The surface our nanobody covers on YfiT, a putative metal-dependent hydrolase from bacteria, centres on the protein's first helix and spreads to a nearby loop and neighbouring helices.

The target sequence: MNPYLARIIALLGKDDPLASLAATPQRLEELLPRLEPDRSYAPGKWTAREILCHLADTELAMGFRFRQILAQDNHTVQPFDQDAWAARYGGLPMRLAFETFEALRAWNLALLRGLSEEDLERTCYHPEREEWESLRLLVRFLAGHDLNHLGQLEVIASQSARG

The starting nanobody: EVQLVESGGGVVQPGGSLRLSCAASGFNIEYNILSWVRQAPGKGPEWVSSINDDGSQILYADSVKGRFTISRDNSKNTLYLQMNSLRPEDTALYYCAKESEDFMYYYYSSQGTLVTVSS

The predicted pose of the binder on its target:
Amino acid sequence: MNPYLARIIALLGKDDPLASLAATPQRLEELLPRLEPDRSYAPGKWTAREILCHLADTELAMGFRFRQILAQDNHTVQPFDQDAWAARYGGLPMRLAFETFEALRAWNLALLRGLSEEDLERTCYHPEREEWESLRLLVRFLAGHDLNHLGQLEVIASQSARG
Amino acid sequence: EVQLVESGGGVVQPGGSLRLSCAASGFNIEYNILSWVRQAPGKGPEWVSSINDDGSQILYADSVKGRFTISRDNSKNTLYLQMNSLRPEDTALYYCAKESEDFMYYYYSSQGTLVTVSS
Repeated sequence: MNPYLARIIALLGKDDPLASLAATPQRLEELLPRLEPDRSYAPGKWTAREILCHLADTELAMGFRFRQILAQDNHTVQPFDQDAWAARYGGLPMRLAFETFEALRAWNLALLRGLSEEDLERTCYHPEREEWESLRLLVRFLAGHDLNHLGQLEVIASQSARG
Repeated sequence: EVQLVESGGGVVQPGGSLRLSCAASGFNIEYNILSWVRQAPGKGPEWVSSINDDGSQILYADSVKGRFTISRDNSKNTLYLQMNSLRPEDTALYYCAKESEDFMYYYYSSQGTLVTVSS
């Protein structure tokens, strides 16, 4: 397993990935009023705006990927350049990014909850990581990805809170 | 230029201990998630442990929990791995890595330090 994926999945630990995915929209909604849009959690890191836009775009990209894995044997994923996408996030409203994420998460969860064990064993090839990855692995990765970014947003909220 | 230089490897018997160091230059480790990754002969890379900026979040692979301790000294720009109760399956090239901000990339040192656990 790619070491980055392993670290991200370790954030989920033994928790149920679908329950974790389902909890993220509410956690984001609770954070949102405390986030200064253009504050980052550390020098040179993404701002709250960029992180929320990234979460919406990752949900879009991963939702497409899930469907491709289910529809095509031996699917090769198309990686996306997160920095190139993030270059377009300046000025985008955080509320819209959150609402987009929330809607896409609900749609993706509807799909994922109906999957069989056979479905979850289906794989794709990731050309940049040079490995075959199961749908099960990617669902766990997405849950850990939520937790990683929630941690960053919590740091920003603690710095921005208190008016 | 970002550089990561590992040291502290060697040959030890099973049950022994080693302490690895990773000296960073070209960036401040203070703002970075740092990781140890190992690669056994003929195997792919295996994530070992990670520590966040302030040390409040520390993670270990199940295979090393309770035996290995990751730590950082930001004033020396250095990452550490204390390895206790070493086993033959811990034999590997160990290297440290800086995690990229875009989450799709993982920086590896090109050198590493070799740990050999054998009788």

Every structure and binding outcome here comes from prediction, and none has been measured. Numbering runs sequentially along each chain, with no antibody scheme. Each mutant is compared with the parent sequence, meaning the best design so far, and substitutions are always in the binder.

Binder E99 lies against target Y4 and forms a salt bridge with target R7, while Q57 and Y108 graze target L11 and P3. Is Q57V+E99Y+Y108W likely to harm binding? Yes, the predicted harm is large. No reliable bound structure emerges. Losing the acid beside R7 is a plausible cause, though the substitutions cannot be judged separately.

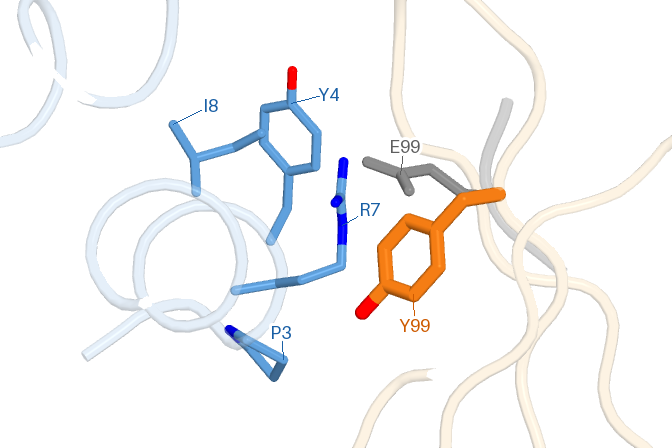
E99Y laid onto the parent's pose, with the old side chain gray, the new one orange and target P3, Y4, R7 and I8 blue. Dashes in these pictures mark polar contacts in a single prediction; some don't hold up in repeat predictions, and the text doesn't count them.

Binder I33 and E99 meet target R7, F103 has a backbone hydrogen bond to target Y4, and Y105 skims target E128. Is I33M+E99D+F103Y+Y105P positive, negative or null for predicted affinity? Negative, most likely. M33 and D99 still engage R7, but Y103 loses the hydrogen bond and P105 makes no lasting contact. The binder shifts, and its Y31 and E101 trade their bonds to target K45 for a pose with new hydrogen bonds to target Y41 and Y4, apparently a poor exchange.

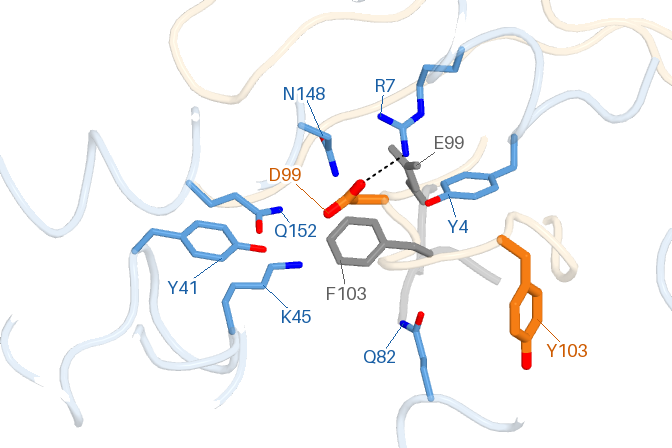
F103Y and E99D, with target residues including Y4, R7 and K45.

Binder Y31 rests on target A42 and P43 and makes a backbone hydrogen bond to K45 in the same loop. Does Y31M bind more or less avidly than the parent sequence? Less avidly, the prediction says. Methionine only brushes those residues, and binder E99 slips off target Y4. In this setting, a broad ring probably fits the loop better than a flexible chain.

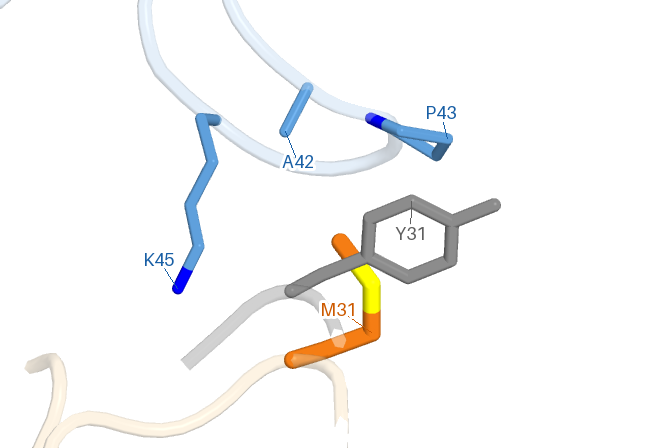
Y31M beside target A42, P43 and K45.

Binder Y31 holds that loop, I33 touches target R7, F103 meets target Y4, and Y106 covers target P3 and Y4. How does Y31D+I33T+F103G+Y106L alter the interaction? The modelled interaction is diminished. L106 keeps its contacts and G103 keeps the backbone hydrogen bond, but D31 and T33 hardly reach the target, and binder D102 loses its bond to target Q82. Together, the smaller side chains may give up too much packing.

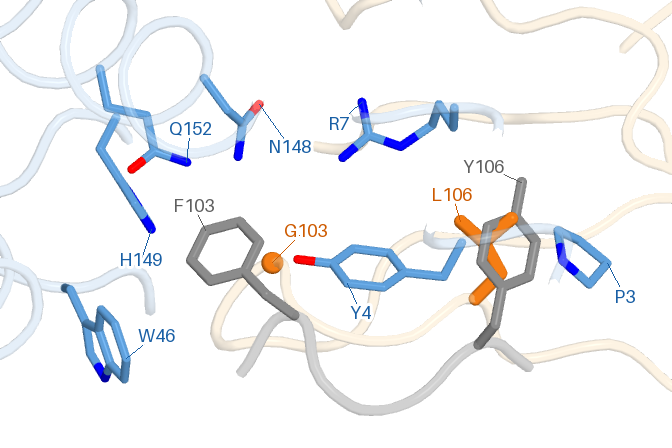
F103G and Y106L, with target residues including P3, Y4 and R7.

Binder S35 sits at the fringe of target R7, E99 pairs with that arginine, and F103 leans on target Y4. Is S35K+E99D+F103L likely to hurt binding? Yes, it is predicted to hurt badly. The binder finds no convincing placement. D99 has already proved able to reach R7, so a lysine near that positive charge is a suspect, although it is not tested alone.

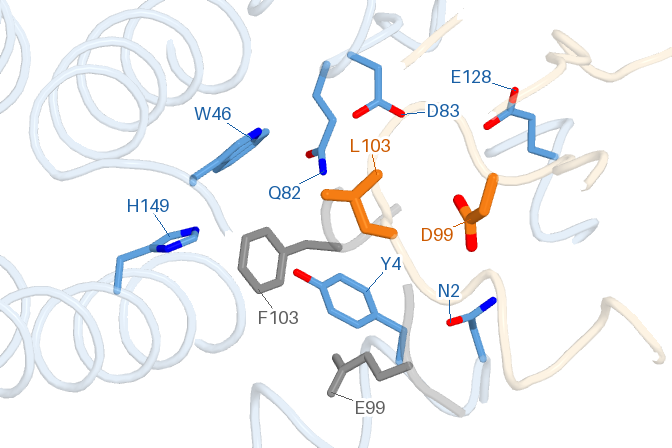
F103L and E99D, with target residues including Y4, W46 and Q82.

Binder I33 and L59 press on target R7 and L11 respectively, while Q57 and Y108 lightly touch target L11 and P3. Would I33G+Q57N+L59Q+Y108Q rate as positive, negative or null? Strongly negative for predicted affinity. Q59 hydrogen bonds to R7, but the other new residues make no stable contact and the binder moves. New polar bonds seem unable to replace the hydrophobic packing along this helix.

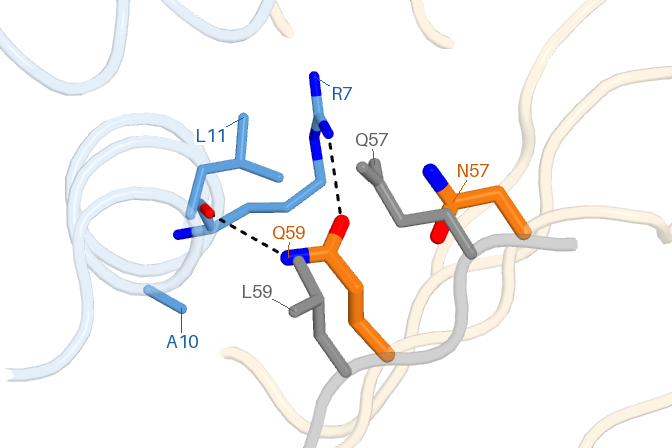
L59Q and Q57N beside target R7, A10 and L11.

Binder S50 is tucked against target R7. Should S50Q bind more or less avidly than the parent sequence? Far less avidly, by prediction. There is no trustworthy complex to inspect, but such a loss from a single substitution suggests that the space beside R7 is too tight for glutamine.

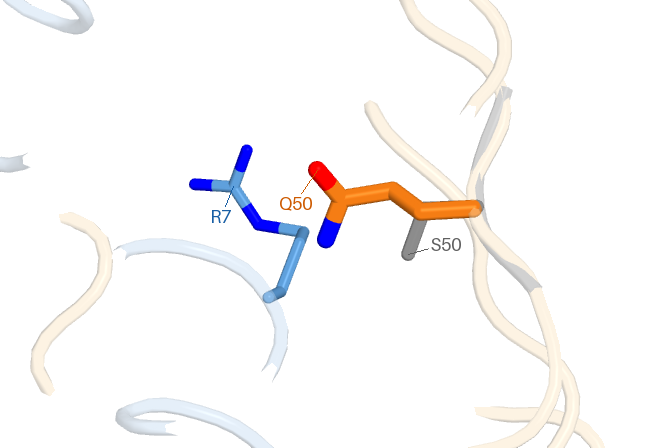
S50Q laid onto the parent's pose, beside target R7.

Binder M104 lies against target Q82. What does M104E do to the interaction? The predicted interaction is enhanced, and this mutant becomes the parent sequence. E104 settles against target Y4 and forms a salt bridge with target R129. Either the new packing or the matching charge could account for the gain.

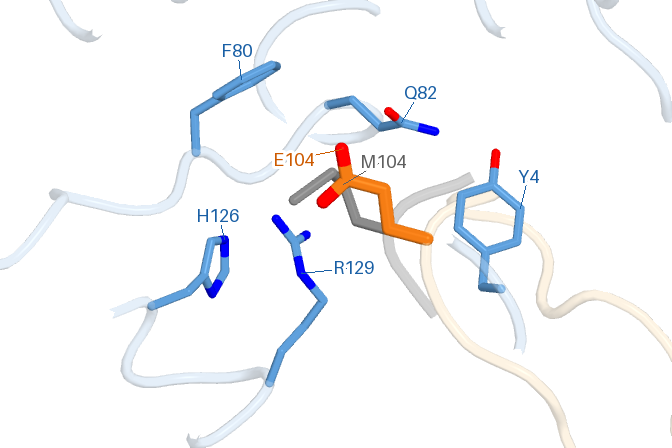
M104E, with target residues including Y4, Q82 and R129.

Binder N52 and D54 have no consistent partner, while D102 makes a backbone hydrogen bond to target Q82. Is N52L+D54R+D102S likely to harm binding? No, it is predicted to help, and all three substitutions carry forward. L52 lies against target R7, and R54 reaches a helix near the target's C terminus, bonding to N148 and covering G151, Q152 and V155. S102 hydrogen bonds to target D83, and binder D53 picks up target Y41. The benefit may come from the wider footprint, from removing an acid that began near D83, or both.

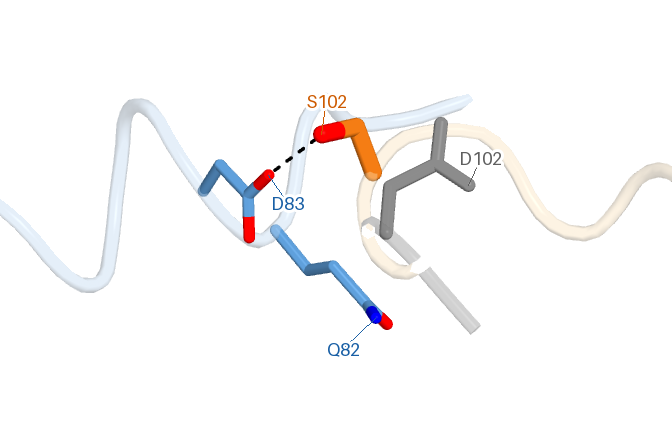
D102S beside target Q82 and D83.

Binder L52 now touches target R7, S102 bonds to target D83, and E104 rests on target Y4. Is L52E+S102R+E104M positive, negative or null for affinity? Negative, the prediction suggests. E52 and R102 form salt bridges with target R7 and E50, but M104 only grazes target Q82, and binder D53 and R54 lose their hydrogen bonds to target Y41 and N148. The added charge pairs apparently do not cover those losses.

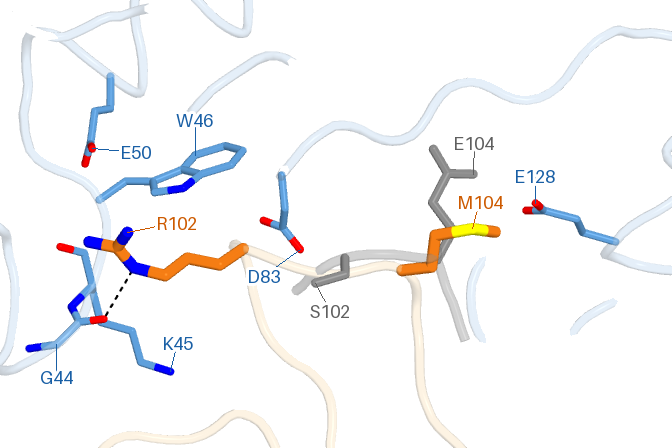
S102R and E104M, with the old binder laid onto the new pose and target residues including W46, E50 and D83.

Binder E99 still lies against target Y4 and pairs with target R7. Will E99K bind more or less avidly than the parent sequence? Much less avidly, as modelled. No dependable pose results. The charge reversal removes the salt bridge and probably sets lysine against a repelling arginine.

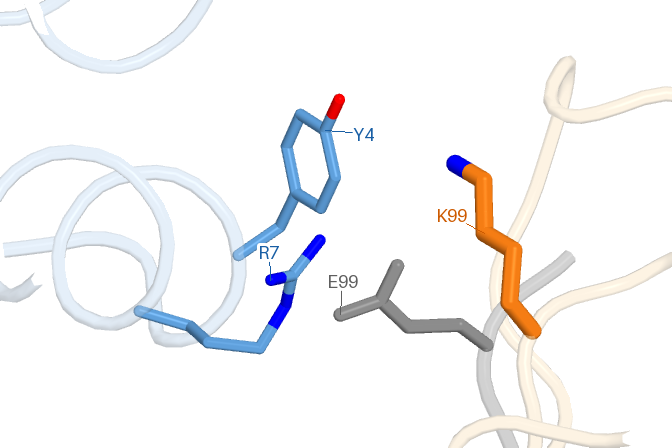
E99K laid onto the parent's pose, beside target Y4 and R7.

Binder E104 sits against target Y4. How does E104Y alter the interaction? It leaves predicted binding about the same, so E104 stays. The tyrosine makes only glancing contact with target Y4 and Q82. The R129 salt bridge is already missing from this parent, which may be why the acid can go at little cost.

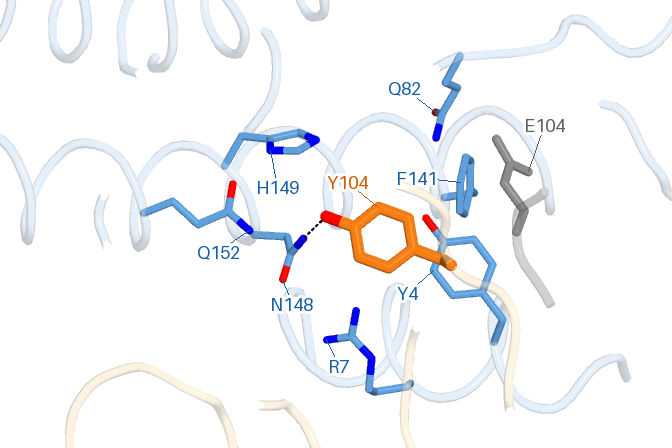
E104Y, with target residues including Y4, R7 and Q82.

Binder E99 offers packing to target Y4 and R7, plus an opposite charge for the latter. Is E99W likely to be harmful? Yes, predicted binding falls sharply. With no credible complex, the reason is an inference: tryptophan adds bulk and leaves R7 without its acidic partner.

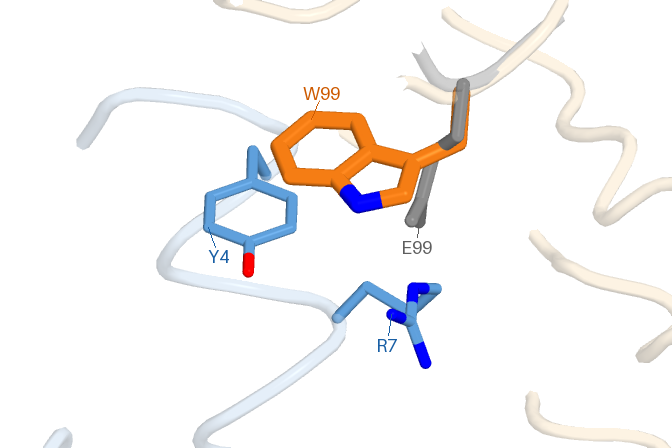
E99W laid onto the parent's pose, beside target Y4 and R7.

Binder I33 contacts target R7, E101 lies along target K45 in a salt bridge, and Y106 covers target P3 and Y4. Does I33F+E101D+Y106I rate as positive, negative or null? Very negative for computed affinity. Each new residue keeps its partners, although D101 retains only the salt bridge. Elsewhere, binder K98 comes close to the like charge of K45, and D53 and R54 lose their hydrogen bonds to target Y41 and N148. The damage may be indirect, since the local contacts hardly explain its size.

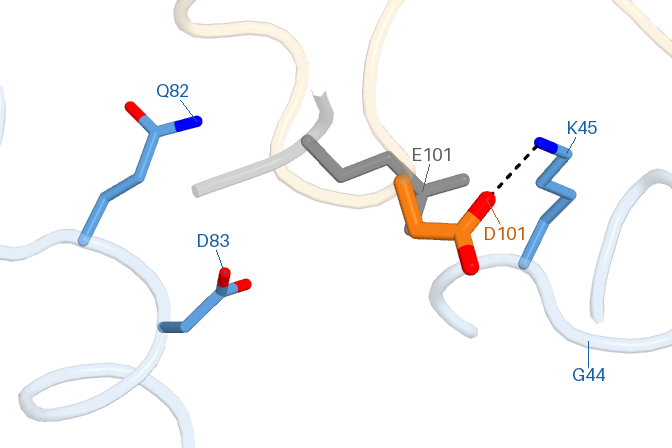
E101D, with target G44, K45, Q82 and D83.

Binder I33 and E99 meet target R7, R54 spans the target helix from N148 to V155, and E104 touches target Y4. Does I33E+R54N+E99W+E104I bind more or less avidly? Less avidly, in the prediction. This time W99 does find a place, on target P3, Y4 and R7, perhaps because E33 takes over the salt bridge. Still, N54 falls short of V155, I104 has no regular partner, and binder Y31 loses its bond to target K45.

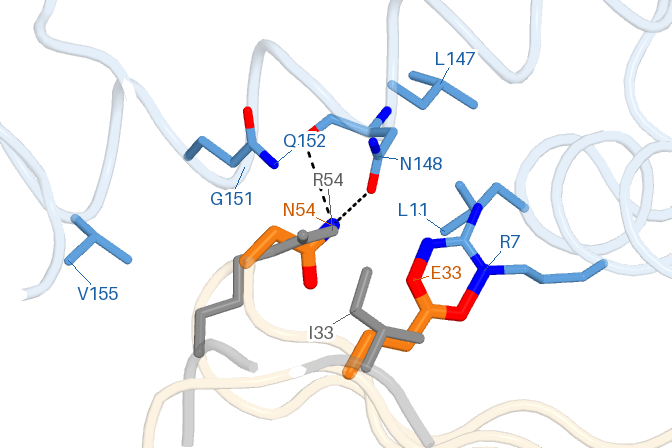
R54N and I33E, with target residues including R7, N148 and Q152.

Binder Y31 meets target P43 and K45, L52 touches target R7, D53 bonds to target Y41 and K45, and Y106 covers target P3 and Y4. How does Y31D+L52W+D53G+Y106L change the interaction? The modelled interaction is enhanced, making this the new parent sequence. W52 spreads across target Y41, G151, Q152 and V155, while binder R54 moves to Y41 and gives up its bond to target N148. D31 rests on target A42, G53 makes no lasting contact, and L106 keeps the tyrosine's partners. Binder Q57 and L59 also gain packing on target L11 and A10. The large ring bridging loop and helix is an appealing explanation, but no mutant isolates it.

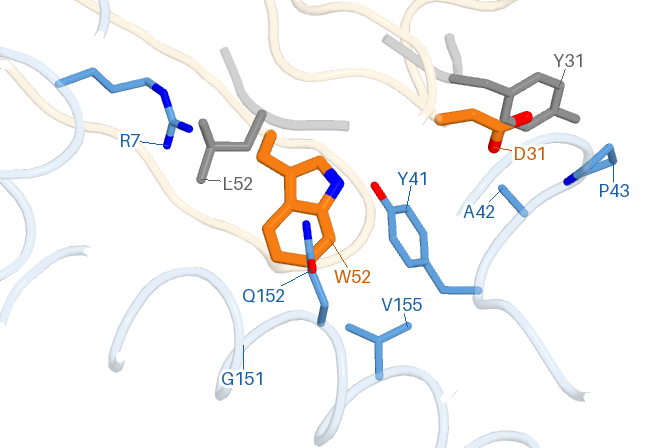
L52W and Y31D, with target residues including Y41, A42, Q152 and V155.

Binder W52 makes that bridge, I33 touches target R7, F103 now lies on target W46 and D83, and E104 hydrogen bonds to target Y4. Is I33F+W52L+F103L+E104F likely to harm binding? Yes, a large loss is predicted. L52 returns to R7, F33 and L103 make only faint contacts, and F104 lies against target Y4 and Q82. Binder R54 and Q57 also lose packing. Removing the rings at 52 and 103 may be costly, as may the extra bulk at 33.

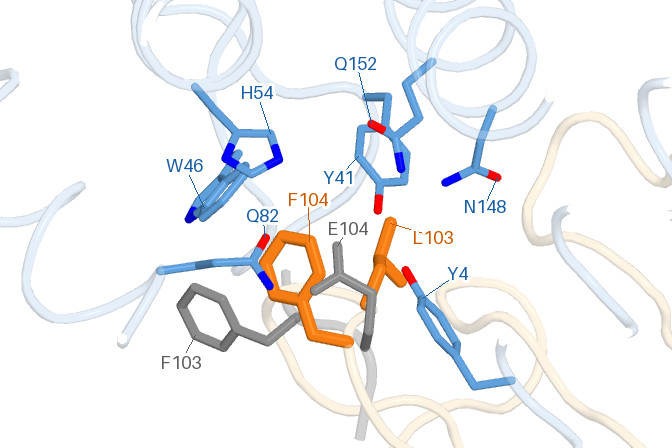
E104F and F103L, with target residues including Y4, W46 and Q82.

Binder G53 and S100 have no stable target contacts, and E101 pairs with target K45. Is G53A+S100N+E101D positive, negative or null for predicted affinity? Null, most likely, so the parent sequence stands. A53 and N100 stay out of the interface, while D101 lies against K45 and keeps the salt bridge. Either acid seems to serve in this setting.

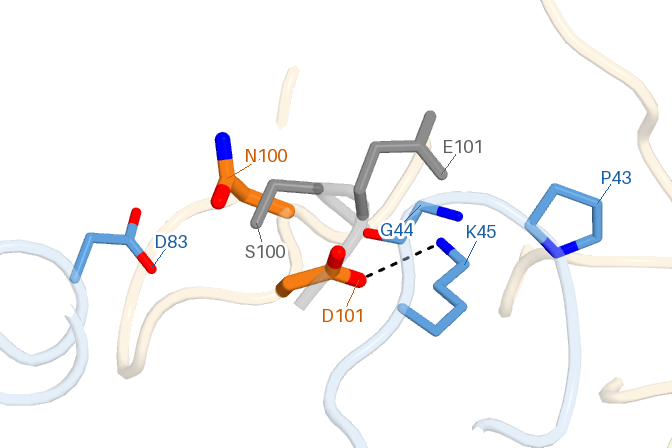
E101D and S100N, with target P43, G44, K45 and D83.

The best design overall carries Y31D+N52W+D53G+D54R+D102S+M104E+Y106L relative to the start. Its interface is modelled with confidence, and it is predicted to bind far better than the starting nanobody.

Its sequence: EVQLVESGGGVVQPGGSLRLSCAASGFNIEDNILSWVRQAPGKGPEWVSSIWGRGSQILYADSVKGRFTISRDNSKNTLYLQMNSLRPEDTALYYCAKESESFEYLYYSSQGTLVTVSS

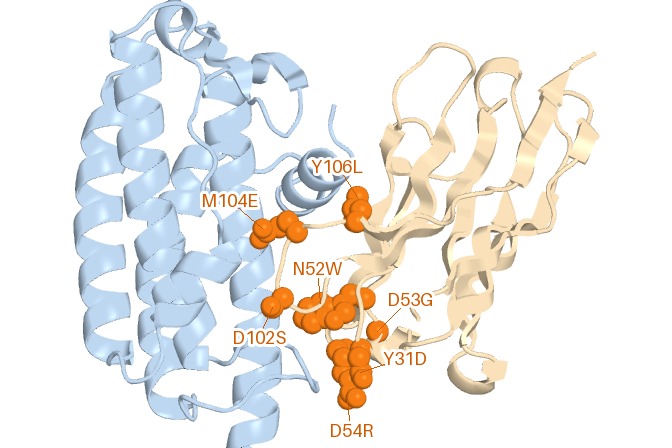
The whole final complex, with the target pale blue, the binder pale orange and side chains that differ from the start as orange spheres.

So what does YfiT want from a binder? The predictions favor a close fit around its first helix. Binder V37, P45, W47 and L106 surround target P3 with hydrophobic side chains, and L59 covers target A10 and L11. Target R7 is best served by glutamate at binder position 99, a small serine at 50 and isoleucine at 33, although 33 is never varied alone.

Around that core, the predictions favor an acid at 101 for target K45, and a combination that puts tryptophan at 52 between target Y41 and the helix near the C terminus, arginine at 54 on Y41, and phenylalanine at 103 on target W46. Glutamate improves on methionine at 104, with tyrosine doing about as well as glutamate in a later parent. The things to avoid are a positive charge near target R7, leaving that arginine without an acid, crowding it from position 50, and giving up broad packing for scattered polar contacts.